Mutations in a nanobody directed at a helix and strand surface

A surface of small, mostly uncharged side chains offers a binder few electrostatic handholds. Such is the problem posed by this site on late endosomal/lysosomal adaptor and MAPK and MTOR activator 5 from Culicoides sonorensis, where a helix lies beside strands rich in alanine, glycine and aliphatic residues. All structures and outcomes described here are computed predictions, not experimental results.

Target sequence: MENQILENVSKISANQNVTGVILANSHGLCIAASGKASADSAGIVNEIVNQAQKLHPDAKGPVVLLDYGDKQCMIQKNNDVVGAVYKLKK

Starting nanobody (VHH, 123 residues): QVQLVETGGGLVQAGGSLRLSCVASGGISSYNVAGWFRQAPGKERDFVAGISWSSGSTYYQDSVKGRFTISRDNAKNTVYLQMNSLKPEDTAVYYCKAIRFTPTSGSDDDIVWGRGTLVTVSS

Numbering is sequential along each chain and follows no antibody scheme. Each trial mutates the parent sequence, meaning the best nanobody so far.

Trial 1. Thr102Val/Ser107Pro alters two CDR3 residues that form backbone-to-backbone hydrogen bonds with target Ala33 and Gly35, respectively. Applied to the parent sequence, the pair is predicted to disfavor binding, and it is discarded. The mutant cannot be placed reliably on the target, so contacts do not explain the loss, and neither mutation can be singled out.

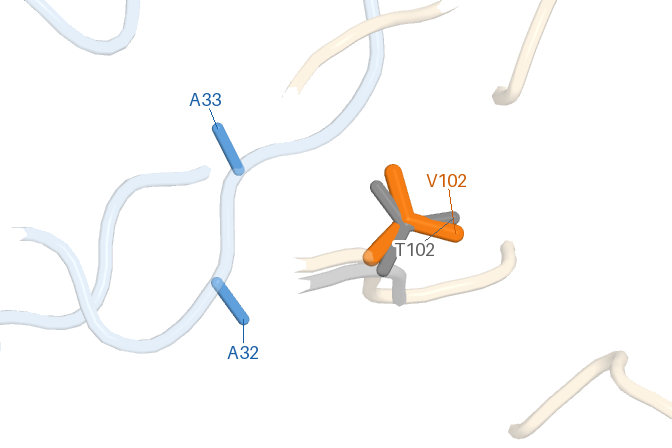
Thr102Val is shown near target Ala32 and Ala33, with the old side chain gray, the new one orange and target residues blue. Each close-up shows one of several predicted models, with close polar atoms joined by dashes; the discussion ignores those that don't recur across predictions.

Trial 2. Asp110Asn/Ile111Leu changes CDR3 where Asp110 rests against target Ser34 and hydrogen-bonds to the Gly35 backbone, and Ile111 contacts target Val18, Thr19 and Gly35. Compared with the parent sequence, the pair is predicted to enhance affinity, and it is carried forward. Asn110 keeps target Ser34 and bonds to the Ala33 backbone, while Leu111 meets target Thr19, Ser34 and Gly35. The pose shifts: binder Val33, Phe37 and Tyr59 gain contact with target Ser13, Asn17 and Ala14, respectively, while binder Ser52, Ser55 and Tyr59 lose their hydrogen bonds to target Glu7. A neutral amide, able to donate hydrogen bonds, may suit this strand better than a carboxylate, although the leucine and the shift could also contribute.

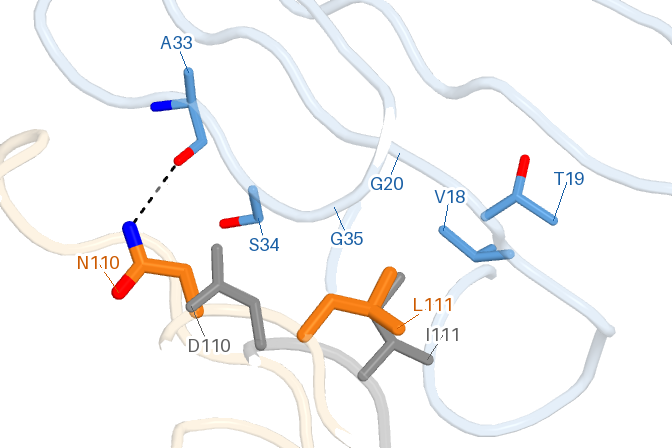
Asp110Asn/Ile111Leu is shown with target Val18, Thr19, Gly20, Ala33, Ser34 and Gly35.

Trial 3. Ser52Ile replaces a CDR2 serine that only grazes target Ala14. The mutation is expected to leave the nanobody binding more tightly, and it joins the parent sequence. Ile52 lies against Ser10 and Lys11 of the target helix. With the bond to target Glu7 already gone, a branched hydrocarbon probably covers this surface better than a small hydroxyl side chain.

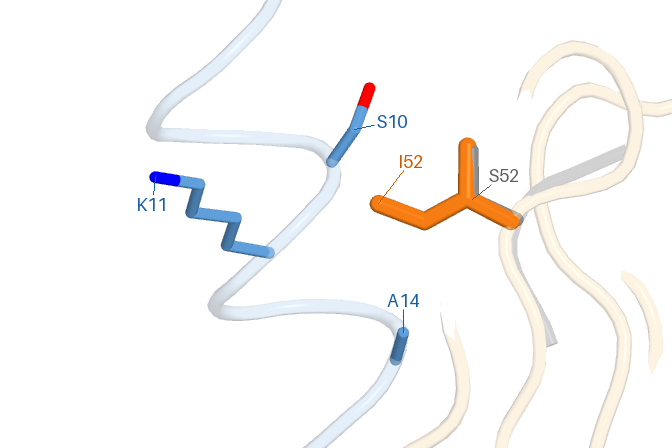
Ser52Ile is shown with target Ser10, Lys11 and Ala14.

Trial 4. Ser105Val alters a CDR3 residue with no persistent target contact. The prediction classifies the mutant as affinity-neutral, and the parent sequence stands. Val105 merely brushes target Ala39, probably burying too little surface to matter.

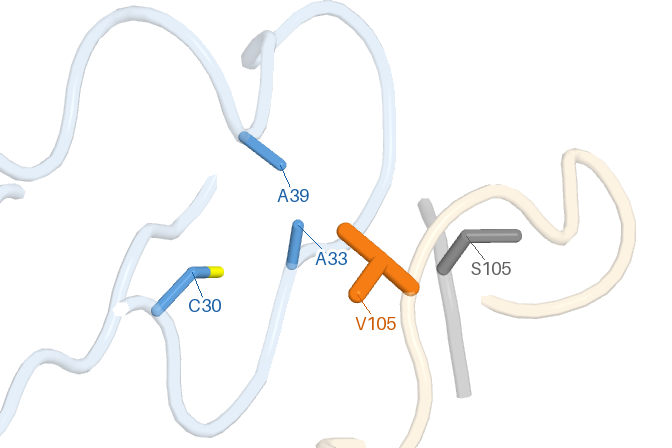
Ser105Val is shown with target Cys30, Ala33 and Ala39.

Trial 5. Phe101Met/Asn110Asp replaces the CDR3 ring that sits against target Leu6, Val9, Ser10 and Val21, along with the asparagine that contacts target Ser34 and bonds to the Ala33 backbone. Applied to the parent sequence, the pair disfavors modelled binding and is dropped. Met101 reaches only target Val9 and Val21. Asp110 stays against target Ser34 and bonds to it through its own backbone, but the Ala33 bond is lost. Either thinner hydrophobic packing or the missing amide could be responsible.

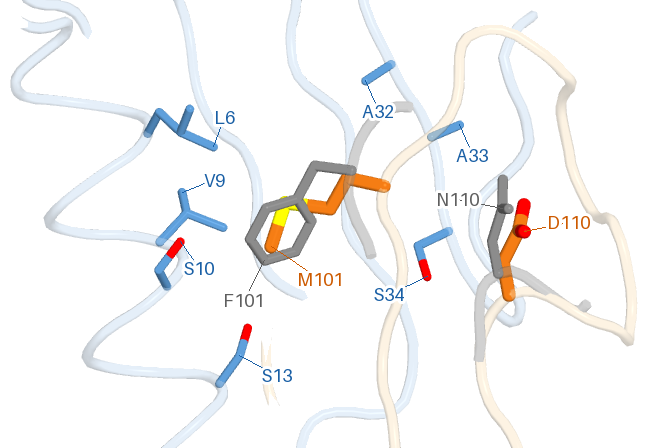
Phe101Met/Asn110Asp is shown with target Leu6, Val9, Ser10, Ser13 and Ala32 to Ser34.

Trial 6. Ile52Met exchanges the CDR2 side chain lying on target Ser10 and Lys11. Compared with the parent sequence, it is predicted to reduce affinity, so Ile52 stays. Met52 touches the same residues, leaving the difference unexplained by contacts. A flexible, unbranched chain may cost more to hold in place.

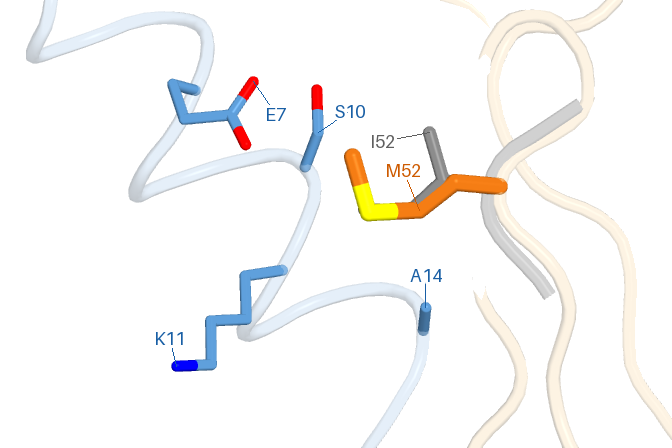
Ile52Met is shown with target Glu7, Ser10, Lys11 and Ala14.

Trial 7. Tyr59Val replaces a CDR2 aromatic residue that rests on target Ala14 and Asn15. The mutation is expected to leave the nanobody binding far less tightly, and it is rejected. No dependable pose emerges. Valine is plausibly too short to cover the end of the helix as the ring does.

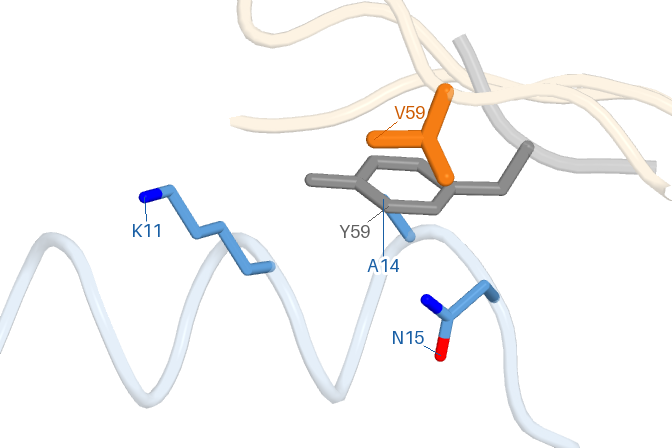
Tyr59Val is shown with target Lys11, Ala14 and Asn15.

Trial 8. Ile52Tyr/Leu111Ile changes both the CDR2 contact with target Ser10 and Lys11 and the CDR3 contact with target Thr19 and Gly35. The computed classification is strongly affinity-reducing, and the parent sequence is retained. The mutant's placement is too uncertain to assign contacts. Because the starting design accommodates Ile111, the bulky tyrosine is the likelier cause, but the trial does not isolate it.

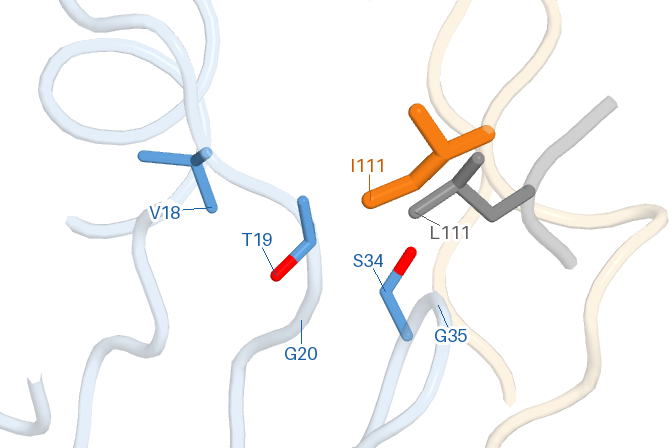
Leu111Ile is shown with target Val18, Thr19, Gly20, Ser34 and Gly35.

Trial 9. Ile51Gly/Arg100Met alters a CDR2 residue in marginal contact with target Ala14 and a CDR3 residue whose backbone hydrogen-bonds to target Ser34. Applied to the parent sequence, the pair is predicted to disfavor binding strongly and is set aside. The complex has no reliable geometry. Neither original side chain does much at the interface, so the effect may be indirect, for example through glycine loosening the base of CDR2.

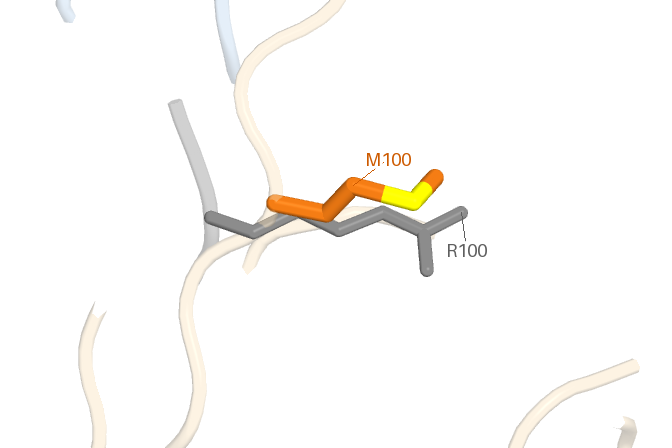
Arg100Met is shown with no target residue close enough to be drawn.

Trial 10. Phe101Pro substitutes the CDR3 residue in contact with target Leu6, Val9, Ser10 and Val21. Compared with the parent sequence, it is predicted to reduce affinity greatly, and Phe101 is kept. No trustworthy pose is obtained. Proline probably cannot fill the space between helix and strand, and it may also distort the neighboring binder backbone.

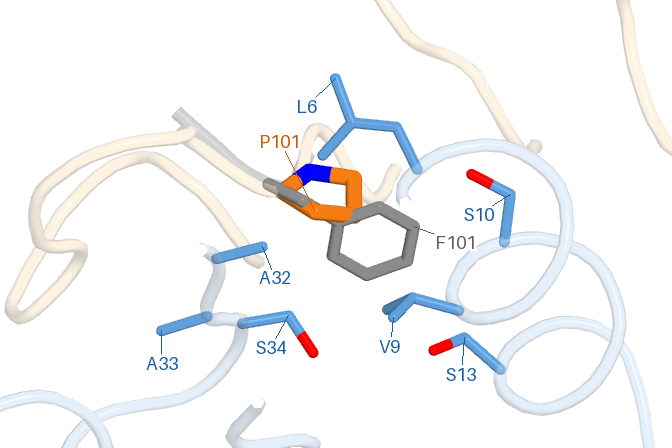
Phe101Pro is shown with target Leu6, Val9, Ser10, Ser13 and Ala32 to Ser34.

Trial 11. Gly106Ser/Asn110Asp changes a CDR3 glycine without stable target contact and the asparagine that engages target Ser34 and the Ala33 backbone. The pair is expected to leave the nanobody binding less tightly and is not adopted. Ser106 skims target Ala33, while Asp110 stays against target Ser34 without the Ala33 bond. The parallel with trial 5 suggests that the amide matters, although losing glycine's flexibility could also contribute.

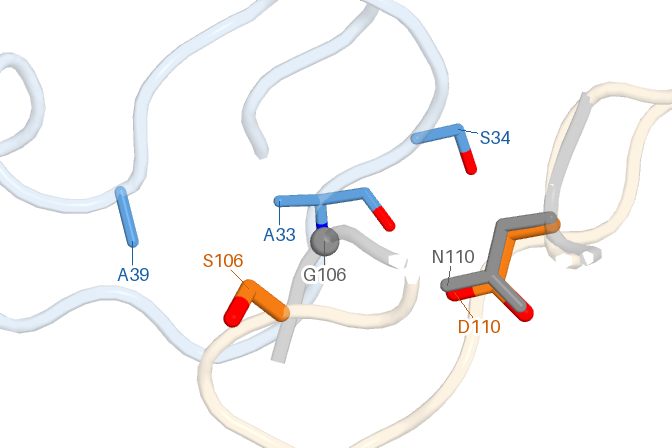
Gly106Ser/Asn110Asp is shown with target Ala33, Ser34 and Ala39.

Trial 12. Pro103Ser/Ser107Pro moves a proline within CDR3, where Pro103 lightly touches target Ile31 and Ser107 grazes target Ala33 and Gly35. The prediction classifies the mutant as affinity-enhancing, and it becomes the parent sequence. Ser103 only brushes target Ile31 and Ala32, but Pro107 settles against target Ala33 and Ser34 and forms a backbone-to-backbone hydrogen bond with Gly35. Binder Glu44 loses contact with target Lys90. Proline may hold the loop in a shape that fits the strand, though neither mutation is tested alone. Ser107Pro also appears in trial 1, so its effect presumably depends on the surrounding sequence or is outweighed there by Thr102Val.

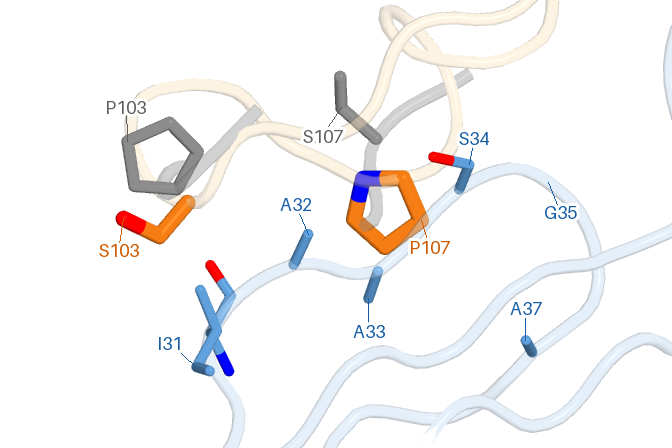
Pro103Ser/Ser107Pro is shown with target Ile31 to Gly35 and Ala37.

Trial 13. Phe101Leu/Ser103Arg replaces the ring seated on target Leu6, Val9, Ser10 and Val21 and the serine that skims target Ile31 and Ala32. Applied to the parent sequence, the pair strongly disfavors computed binding and is discarded. Leu101 loses target Ser10 but keeps the other partners, and Arg103 leans on target Ile31. The modest contact changes do not readily explain so large a loss. Poorer helix coverage and a bulky charge beside a nonpolar residue are both possible causes.

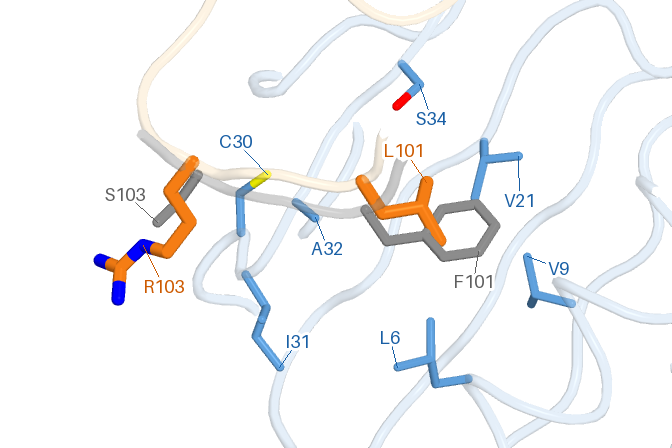
Phe101Leu/Ser103Arg is shown with target Leu6, Val9, Val21, Cys30 to Ala32 and Ser34.

Trial 14. Phe101Ile/Asp108Glu alters the same ring on target Leu6, Val9, Ser10 and Val21, together with a CDR3 aspartate lacking any lasting target contact. Compared with the parent sequence, the pair is predicted to preserve affinity roughly, and it is not carried forward. Ile101 keeps target Leu6, Val9 and Ser10 and trades Val21 for Leu23, while Glu108 remains unengaged. Aromaticity thus appears dispensable if a hydrophobic side chain covers the helix similarly.

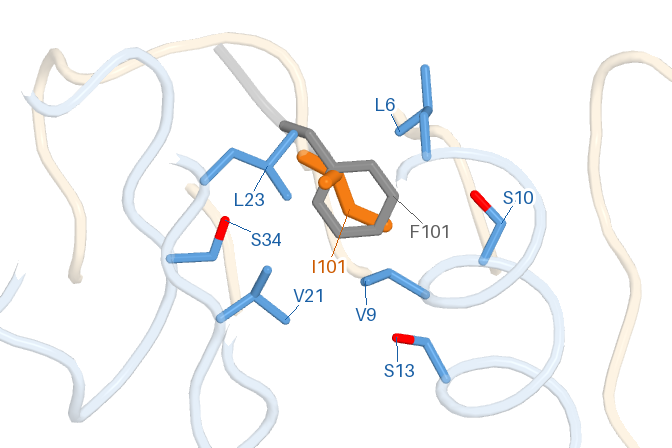
Phe101Ile is shown with target Leu6, Val9, Ser10, Ser13, Val21, Leu23 and Ser34.

Trial 15. Ile52Val/Pro107Thr changes the isoleucine now resting on target Ser10 and the proline that contacts target Ala33 and Ser34 and bonds to Gly35. The pair is expected to leave the nanobody binding less tightly, so the parent sequence stands. Val52 retains target Ser10, but Thr107 makes no consistent contact, and binder Leu111 loses target Ser34. These changes point toward the missing proline, without excluding a cost from the smaller valine.

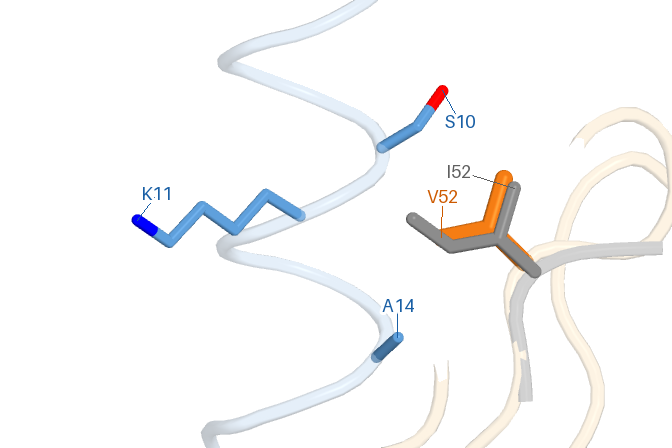
Ile52Val is shown with target Ser10, Lys11 and Ala14.

Trial 16. Pro107Ser/Asn110Asp replaces two CDR3 residues that together lie against target Ala33 and Ser34 and bond to the backbones of target Gly35 and Ala33, respectively. The computed classification is affinity-reducing, and the mutant is dropped. Ser107 disengages, Asp110 keeps only its contact with target Ser34, and binder Leu111 loses that same target residue. Weaker attachment along the strand is the likely reason, with each mutation's share unresolved.

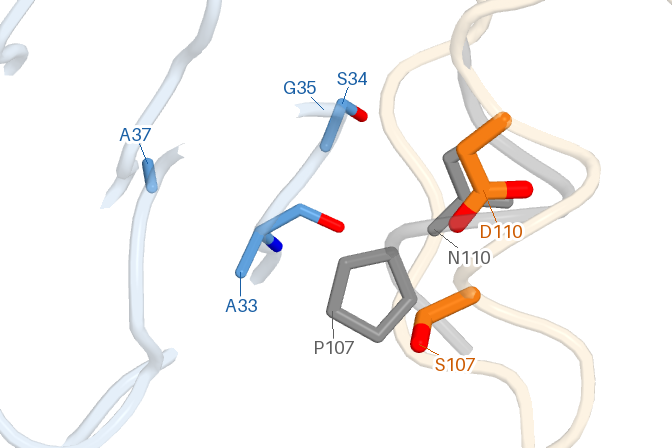
Pro107Ser/Asn110Asp is shown with target Ala33, Ser34, Gly35 and Ala37.

The best design overall comes from trial 12 and carries Ser52Ile/Pro103Ser/Ser107Pro/Asp110Asn/Ile111Leu. It is predicted to bind far better than the starting nanobody, with moderate confidence in the modelled interface.

Final sequence: QVQLVETGGGLVQAGGSLRLSCVASGGISSYNVAGWFRQAPGKERDFVAGIIWSSGSTYYQDSVKGRFTISRDNAKNTVYLQMNSLKPEDTAVYYCKAIRFTSTSGPDDNLVWGRGTLVTVSS

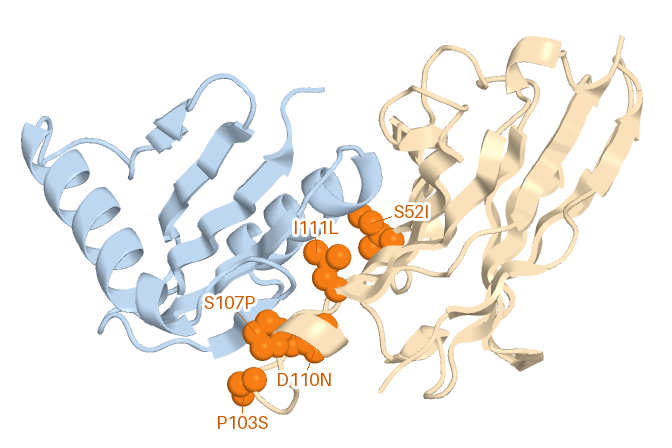
The final complex is shown with the target pale blue, the binder pale orange and side chains that differ from the start as orange spheres.

The predictions favor uncharged, closely fitting side chains supported by hydrogen bonds to the target backbone. On the target helix, from Ser10 to Asn15, single mutations support isoleucine over serine or methionine at binder position 52 and tyrosine over valine at 59. Binder Val33, Phe37, Phe47 and Ile99 add packing on the helix and the following loop, and binder Lys97 bonds to the target Val18 backbone, but these positions are untested.

The patch around target Leu6, Val9 and Val21 favors a hydrophobic residue at binder position 101 that also reaches target Ser10, as phenylalanine and isoleucine do. Along target Ala33 to Gly35, the preferred binder combination is a rigid Pro107, a neutral Asn110 amide and an aliphatic Leu111, beside the backbone bond from Arg100, although the evidence comes from paired mutations.

The predictions argue against proline at binder position 101 and, less directly, against aspartate at 110 or exchanging Pro107 for serine or threonine. Glycine at 51, tyrosine at 52, methionine at 100, leucine or methionine at 101 and arginine at 103 also warrant caution, since each appears only in a pair with lower predicted affinity.